# A nanobody against the ATP-cone domain of NrdR

A lone tryptophan lies amid the helices that form this binding site on the ATP-cone domain of NrdR, a transcriptional repressor from Geobacter sulfurreducens. Leucines sit nearby, with arginines to one side and acidic residues to the other.

Target sequence: PLVLKKDGRREPFDRLKLIAGIQKACEKRQVSRETIERLVDRLEARLPELGEKEVPSTTIGEWVMTELHDIDEVAYVRFASVYRSFKDVNE

Starting nanobody sequence: QVQLQESGGGLVQPGGSLRLSCAASGSISSAKIVGWYRQAPGKQREPVAISIKYGSDRYAEPVKGRFTISRDNAQNKVYLQMNSLKPEDTAVYYCWLRFSIFEPDSWGQGTQVTVSS

A model of the two together, with the target as the first chain:
Amino acid sequence: PLVLKKDGRREPFDRLKLIAGIQKACEKRQVSRETIERLVDRLEARLPELGEKEVPSTTIGEWVMTELHDIDEVAYVRFASVYRSFKDVNE
Amino acid sequence: QVQLQESGGGLVQPGGSLRLSCAASGSISSAKIVGWYRQAPGKQREPVAISIKYGSDRYAEPVKGRFTISRDNAQNKVYLQMNSLKPEDTAVYYCWLRFSIFEPDSWGQGTQVTVSS
């Protein structure tokens, strides 16, 4: 499905942008790049299960936060704080 | 694996309301997503609503403003309040839970909702 951005535009899912955003949240944390890549790959594969022709970027960000909460709470807080400031997850 | 059982379906007139309940056999507090799907005869299963832990509730466009998803972690239940029902809402409704993106989702057996005059 396409990603619905906050400004109303629709874009393909950008795996590399999401990985980069998560890596930034995980700076100086004990979270491997492999773990981040596996998470994003699995999320991308399961994105159609949310059942929409399009998925809001905010929904993707919220889903990422639920997974990060289990992986590293500091990374979760960092990711959530950026996310709550009105920025798209893939910016 | 948590087992899910839906209830609250039935026959209702257009404009009516139903509240679906989904009882889980174990704790749902760690579920990352809870949701409802529906499948009308001869159609593919389609999403209705999801609730993301630490996040927002999302609804399919045909049901926005009419349906409300909620969960009660203390009672291990998920609900779907369906208001202003229309004949096109007729379907079998399934609840589902996601505990991990690395594992299969848990699904209920479904409950029939029929909206007919």
């Amino acid at each position: 499905p396409l990603v619905l951005k906050k400004d109303g535009r629709r874009e393909p899912f950008d795996r590399l942008k999401l990985i980069a955003g998560i890596q930034k949240a995980c700076e100086k944390r004990q979270v491997s790049r492999e773990t981040i890549e596996r998470l994003v790959d699995r999320l991308e594969a399961r994105l159609p299960e949310l059942g929409e022709k399009e998925v809001p970027s905010t929904t993707i960000g919220e889903w990422v936060m639920t997974e990060l909460h289990d992986i590293d709470e500091v990374a979760y807080v960092r990711f959530a704080s950026v996310y709550r400031s009105f920025k798209d997850v893939n910016e | 694996q948590v087992q899910l059982q839906e209830s609250g379906g039935g026959l209702v007139q257009p404009g009516g309301s139903l509240r679906l309940s989904c009882a889980a056999s174990g704790s749902i507090s760690s579920a990352k997503i809870v949701g409802w799907y529906r499948q009308a005869p001869g159609k593919q299963r389609e999403p209705v609503a999801i609730s993301i832990k630490y996040g927002s509730d999302r609804y399919a466009e045909p049901v926005k403003g009419r349906f409300t998803i909620s969960r009660d972690n203390a009672q291990n239940k998920v609900y779907l309040q369906m208001n202003s029902l229309k004949p096109e809402d007729t379907a079998v409704y399934y609840c589902w839970l996601r505990f991990s993106i690395f594992e299969p989702d848990s699904w209920g057996q479904g409950t029939q909702v029929t909206v007919s005059s």

All structures and binding effects described here were computed, not measured. Residues are numbered sequentially along each chain, without an antibody numbering scheme. Each candidate was built from, and compared with, the best design up to that point, called the reference.

## CDR3 and the CDR2 turn

The first substitution was R98→L, in the binder's CDR3. The arginine formed a salt bridge with target E49 and lay against W63, the tryptophan, although it was also near the like-charged R46. When assessed, the candidate was predicted to underperform the reference. No reliable binding arrangement emerged, perhaps because this design depended on the salt bridge.

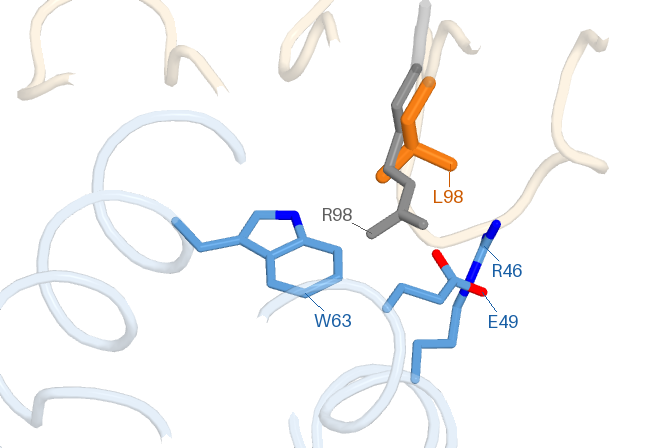
R98→L near target R46, E49 and W63, with the old side chain gray, the new one orange and target residues blue. In every panel, a dashed line is a polar contact in that particular model; the description keeps to bonds found in a majority of the models.

G55→A added a methyl group to a CDR2 glycine that only grazed target E62. Once it was introduced, the model predicted much looser binding and could not place the nanobody with confidence. So faint a contact did not explain this, but glycine can adopt backbone angles unfavorable to alanine, and the turn may have needed them.

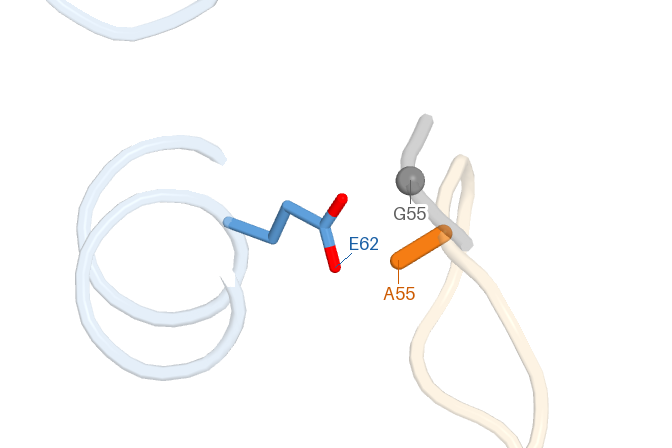
G55→A beside target E62.

I101→W enlarged a CDR3 residue nestled among target L39, R42, L43, W63 and E67, its backbone hydrogen-bonded to R42 and R46. With this substitution, predicted affinity fell sharply. No dependable complex was found, and the indole ring was probably too large for the space between the helices.

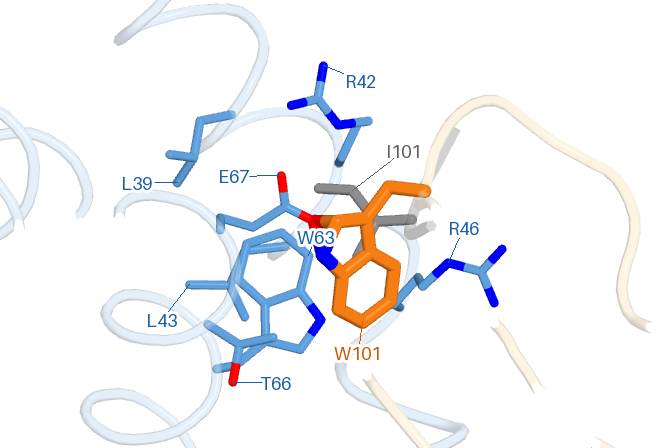
I101→W among target L39, R42, L43, W63 and E67.

I101→Y/E103→D put a different ring at that position and shortened a binder glutamate whose backbone bonded to target R46. In silico, affinity declined steeply relative to the reference, and the binding mode was uncertain. Crowding at position 101 was again plausible, though the two substitutions could not be separated. The starting design remained the reference.

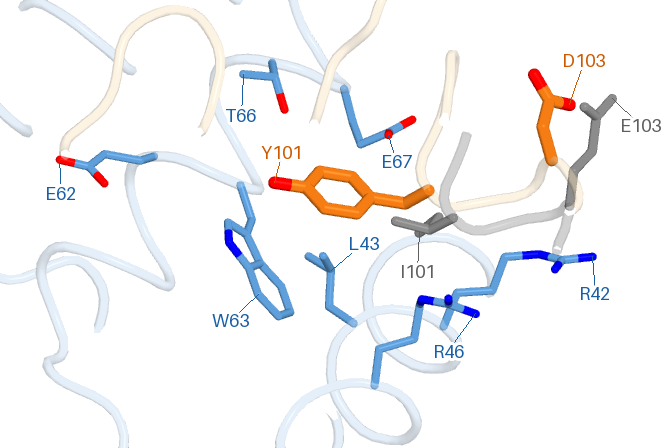
I101→Y/E103→D near target R42, L43, R46 and W63.

## The target face from T58 to H69

Y54→M/R58→K altered CDR2, where the tyrosine rested on target T66 and H69 and the arginine hydrogen-bonded to T58 and T59. On assessment, this candidate was predicted to outperform the reference, and it took that role. Binder M54 kept the tyrosine's contacts, reached target Y76 and made a backbone hydrogen bond to T66. Binder K58 retained the bond to T59 and formed a salt bridge with E62. A flexible nonpolar chain may have fitted the first patch better, and the new charge pair may have helped, but neither was tested alone.

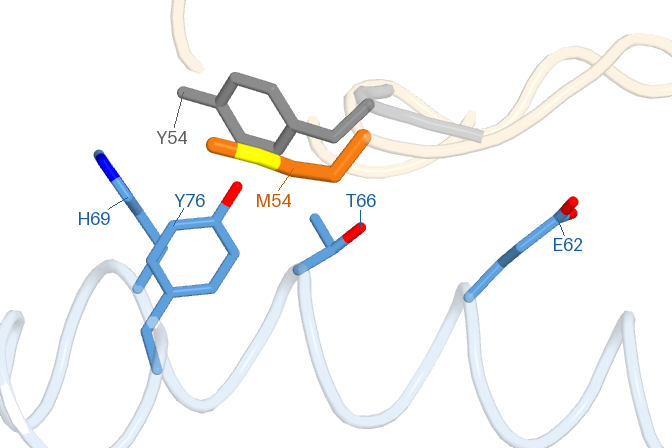
Y54→M with target E62, T66, H69 and Y76.

I33→Y replaced a CDR1 isoleucine that touched only target W63. Its introduction brought tighter predicted binding, and it was carried forward. The tyrosine extended across target W63, T66 and E67 and hydrogen-bonded to E67, so its reach and polar tip probably both contributed. Binder I52 now met W63, and the backbones of M54 and I101 bonded to target R84 and E67, respectively. Meanwhile binder R98 lost touch with W63, and framework Y37 lost its bond to the backbone of target E49.

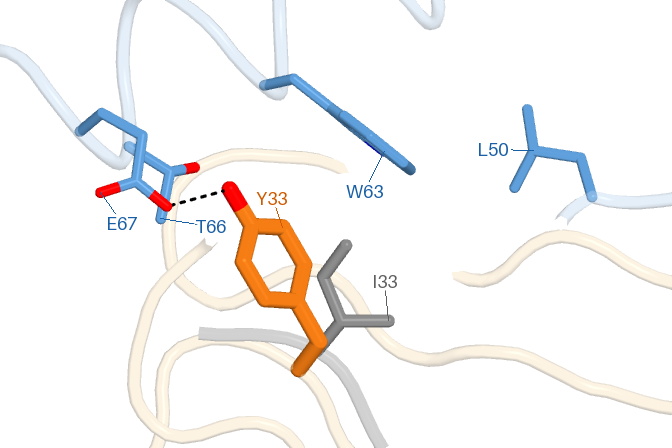
I33→Y against target W63, T66 and E67.

## The flanks and center of the site

F102→L removed a CDR3 ring that lay over target R38, L39 and R42. With leucine there, predicted affinity fell. The new residue still met both arginines and made a backbone bond to R42, but no longer reached L39. The salt bridge from binder R98 to target E49 also disappeared, as did the backbone bonds from M54 to target R84 and from I101 to target R46. A broad aromatic face likely covered this patch better.

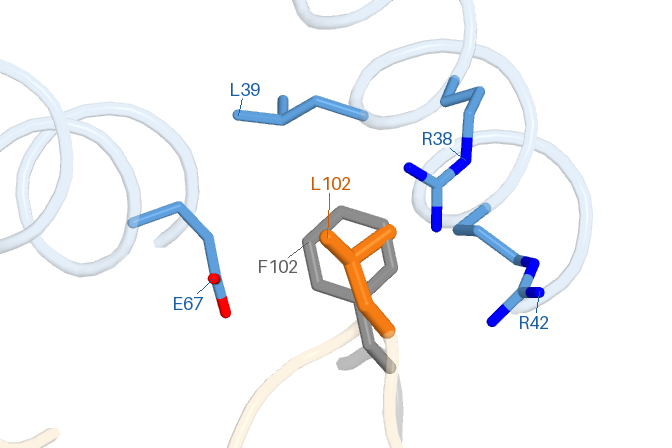
F102→L beside target R38, L39 and R42.

K53→S/M54→K changed a binder lysine that just brushed target T66, along with the methionine lying on T66, H69 and Y76. Computed affinity dropped far below that of the reference, and no convincing complex formed. A charge may have suited the methionine's uncharged patch poorly, although the serine could also have disturbed the loop.

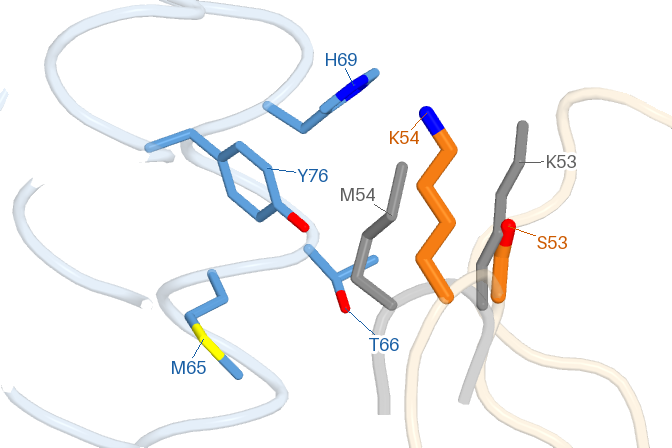
K53→S/M54→K laid onto the reference pose, near target M65, T66, H69 and Y76.

I52→R/I101→P replaced two binder isoleucines that touched target W63. I52 also met E62, while I101 occupied its pocket with backbone bonds to R42, R46 and E67. When assessed, the candidate was predicted to underperform the reference by a wide margin, with no trustworthy placement. Proline lacks an amide hydrogen and restricts the backbone, while arginine brings bulk and charge beside the tryptophan. Either could have been responsible.

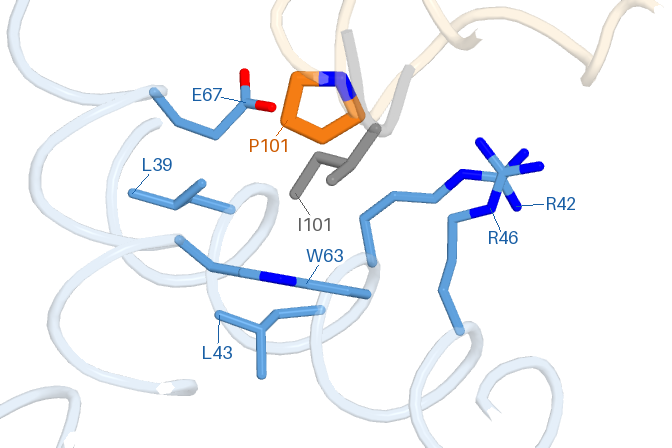
I101→P laid onto the reference pose, among target L39, R42, L43, R46, W63 and E67.

## CDR1 opposite W63, T66 and E67

Y33→V shortened the binder residue that spanned target W63, T66 and E67. Introducing it gave much looser predicted binding. Valine touched only W63, as the original isoleucine had, which suggested that the tyrosine's value lay in reaching T66 and bonding to E67.

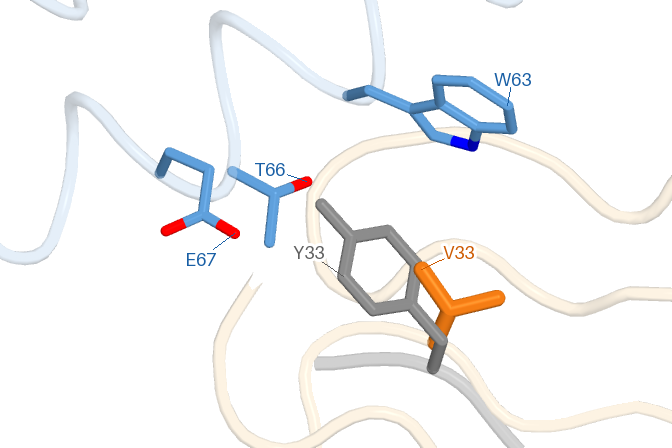
Y33→V with target W63, T66 and E67.

Y33→K/M54→Q exchanged that tyrosine for a cation and put an amide in place of the methionine on target T66, H69 and Y76. With the pair, predicted affinity fell steeply, and the model settled on no clear complex. Lysine might in principle have paired with target E67, but it offered no ring to cover W63. The glutamine's share of the loss was unknown.

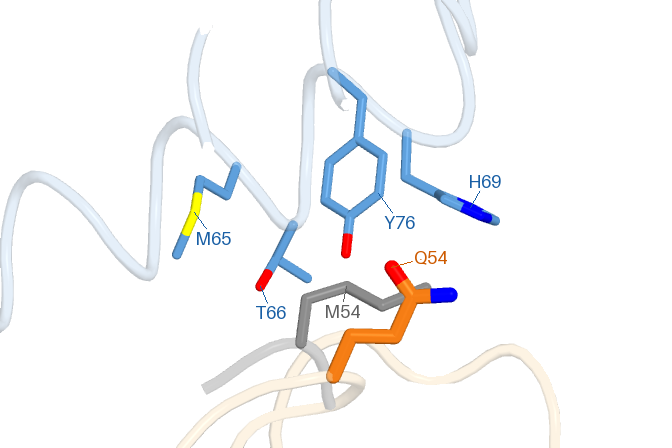
M54→Q laid onto the reference pose, near target M65, T66, H69 and Y76.

Y33→L/M54→R altered the same two binder residues, which between them covered target W63, T66, E67, H69 and Y76. In silico, affinity declined greatly relative to the reference, and the binding arrangement was unresolved. Leucine could not supply the tyrosine's hydrogen bond, and arginine put a charge on the methionine's patch, so both may have contributed.

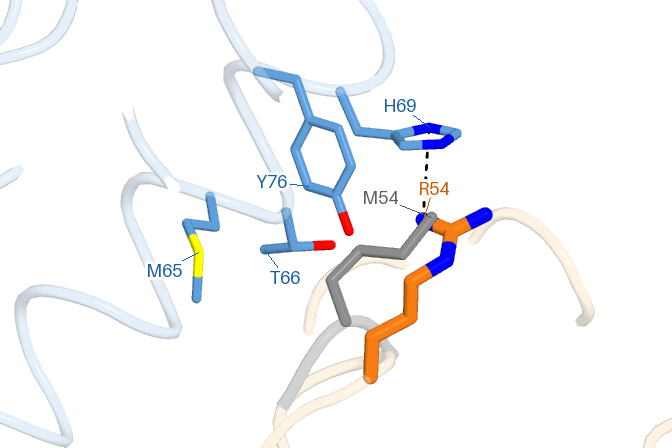
M54→R near target M65, T66, H69 and Y76.

Y33→H/I101→L was chemically milder, replacing the tyrosine on target W63, T66 and E67 with a smaller ring and the pocket isoleucine with its isomer. On assessment, the candidate was predicted to perform far below the reference. Binder H33 touched only W63. Binder L101 kept the backbone bonds but lost side-chain contact with target L39, R42 and R46. The salt bridge from binder K32 to target E67 vanished, along with the backbone bonds of M54. Poorer fit at either position could have loosened the neighboring contacts. The reference still carried Y33, M54 and K58 as its only substitutions.

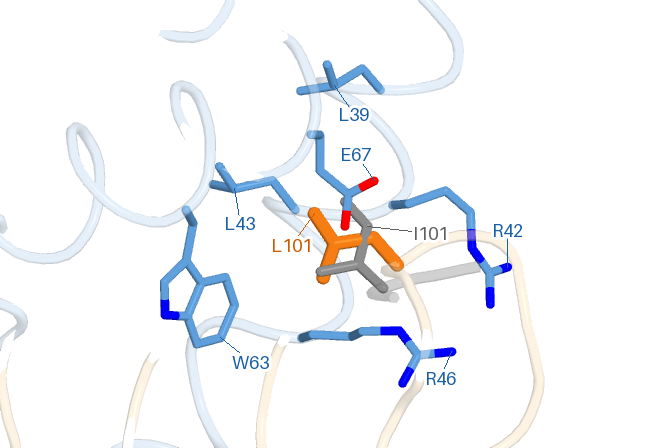
I101→L among target L39, R42, L43, R46, W63 and E67.

## W63 and its charged surroundings

R98→L was then tried in this background, where the binder arginine paired with target E49 and pressed against R46 but no longer touched W63. When it was introduced, predicted binding tightened, and the candidate became the reference. Leucine lay against R46 and W63. Binder W96 also met W63, and Y33 gained a hydrogen bond to that residue's backbone, while the backbone bonds from I101 and E103 to target R46 and from M54 to target R84 were lost.

The same substitution had been unfavorable in the starting design. Possibly the changes in CDR1 and CDR2 now held the nanobody well enough to spare the salt bridge, so that relieving repulsion and covering the tryptophan paid off.

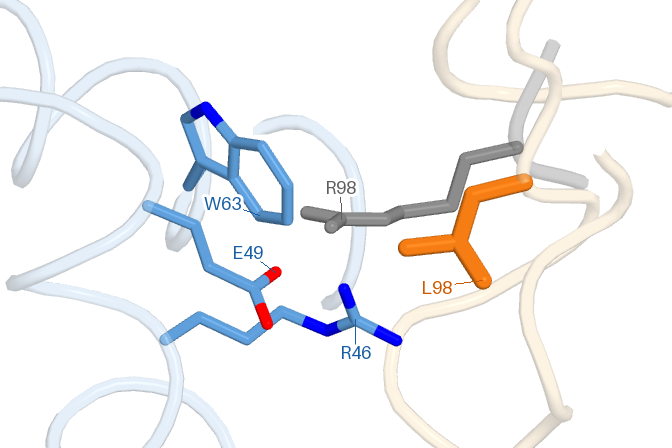
R98→L with target R46, E49 and W63.

L98→T/I101→Y replaced the binder leucine on target R46 and W63 and the isoleucine against R42, L43, W63 and E67. With these substitutions, predicted affinity fell sharply, leaving no credible complex. Threonine offered less nonpolar surface, and the result matched the earlier candidates with a large ring at position 101, but neither effect was isolated.

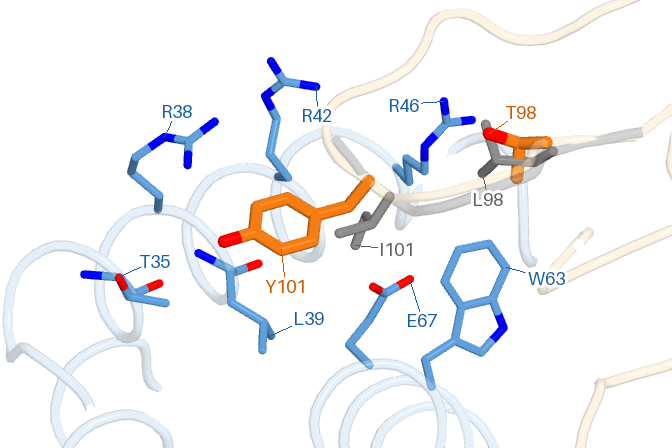
L98→T/I101→Y laid onto the reference pose, near target L39, R42, R46, W63 and E67.

Y33→K, now alone, removed the binder tyrosine that covered target W63, T66 and E67 and bonded to both E67 and the W63 backbone. Computed affinity declined steeply relative to the reference, and the nanobody could not be positioned reliably. A charge complementary to E67 apparently could not replace the ring and hydroxyl. The earlier Y33→K/M54→Q result therefore said little about glutamine.

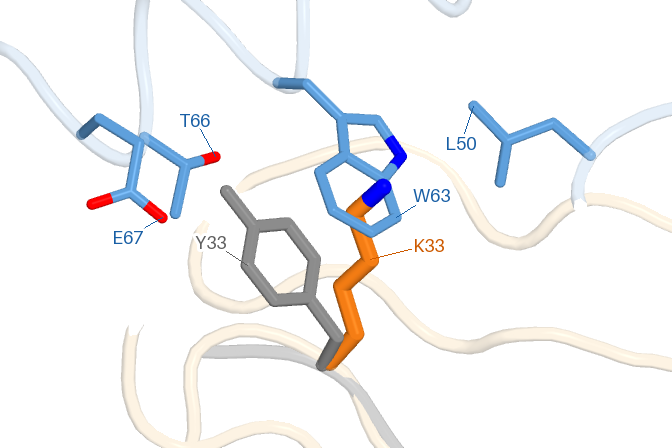
Y33→K laid onto the reference pose, near target W63, T66 and E67.

Y33→L substituted a purely nonpolar chain for the same tyrosine and its bonds to target W63 and E67. When assessed, the candidate was predicted to underperform the reference. Leucine touched only W63. Binder P47 and I50 picked up target L50, and I52 moved from W63 to T59, while K32 lost its bridge to E67 and M54 its backbone bond to T66. The tyrosine thus seemed to help seat the neighboring residues as well.

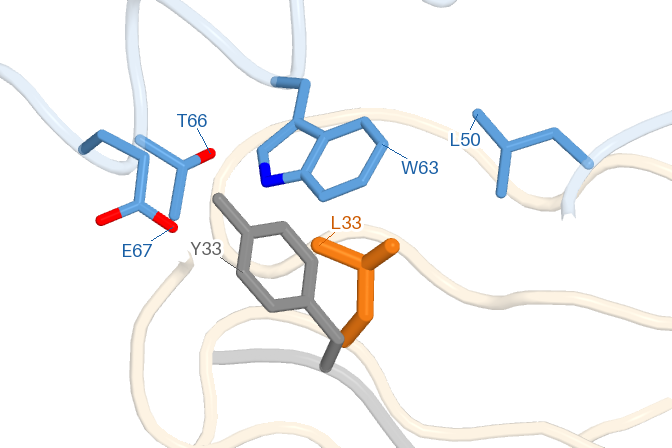
Y33→L with target L50, W63, T66 and E67.

K32→Y/D105→Y replaced two charged binder residues. K32 formed salt bridges with target E67 and D70, and D105 paired with R46 while lying near the like-charged E49. Introducing the tyrosines gave much looser predicted binding, with no well-defined complex. Losing charge pairs on both sides of the site was a likely cause, although added bulk could also have mattered.

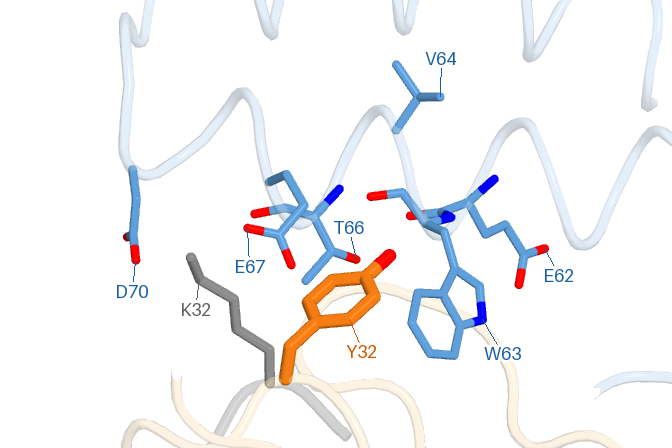
K32→Y laid onto the reference pose, near target T66, E67 and D70.

## The interface as a whole

The best design carried I33→Y/Y54→M/R58→K/R98→L. It was predicted to bind far better than the starting nanobody, with a confidently modelled interface.

Final sequence: QVQLQESGGGLVQPGGSLRLSCAASGSISSAKYVGWYRQAPGKQREPVAISIKMGSDKYAEPVKGRFTISRDNAQNKVYLQMNSLKPEDTAVYYCWLLFSIFEPDSWGQGTQVTVSS

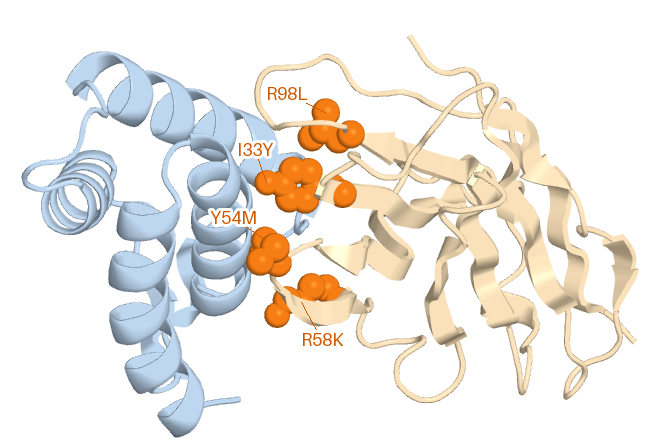
The final complex, with the target pale blue, the binder pale orange and the side chains that differ from the start shown as orange spheres.

The predictions favored a binder that surrounded target W63 with nonpolar surface, here from Y33, I52, W96, L98 and I101. Position 33 did best with tyrosine, which also reached target T66 and hydrogen-bonded to E67. Position 101 favored a compact isoleucine among target R42, L43 and W63, and position 102 an aromatic ring over R38, L39 and R42. Leucine at 98 helped only after CDR1 and CDR2 had changed.

Around this core, the favored design placed methionine at 54 against target T66, H69 and Y76 and kept glycine at 55. It matched the target's charges, with binder K32 facing E67 and D70, K58 facing E62, and D105 facing R46, although none of these was tested singly.

The predictions argued against shorter or positively charged residues at 33, tryptophan at 101, leucine at 102 and alanine at 55. With less certainty, because the substitutions came in pairs, they also disfavored tyrosine or proline at 101, positive charges at 52 or 54, and giving up the salt bridges at 32 and 105.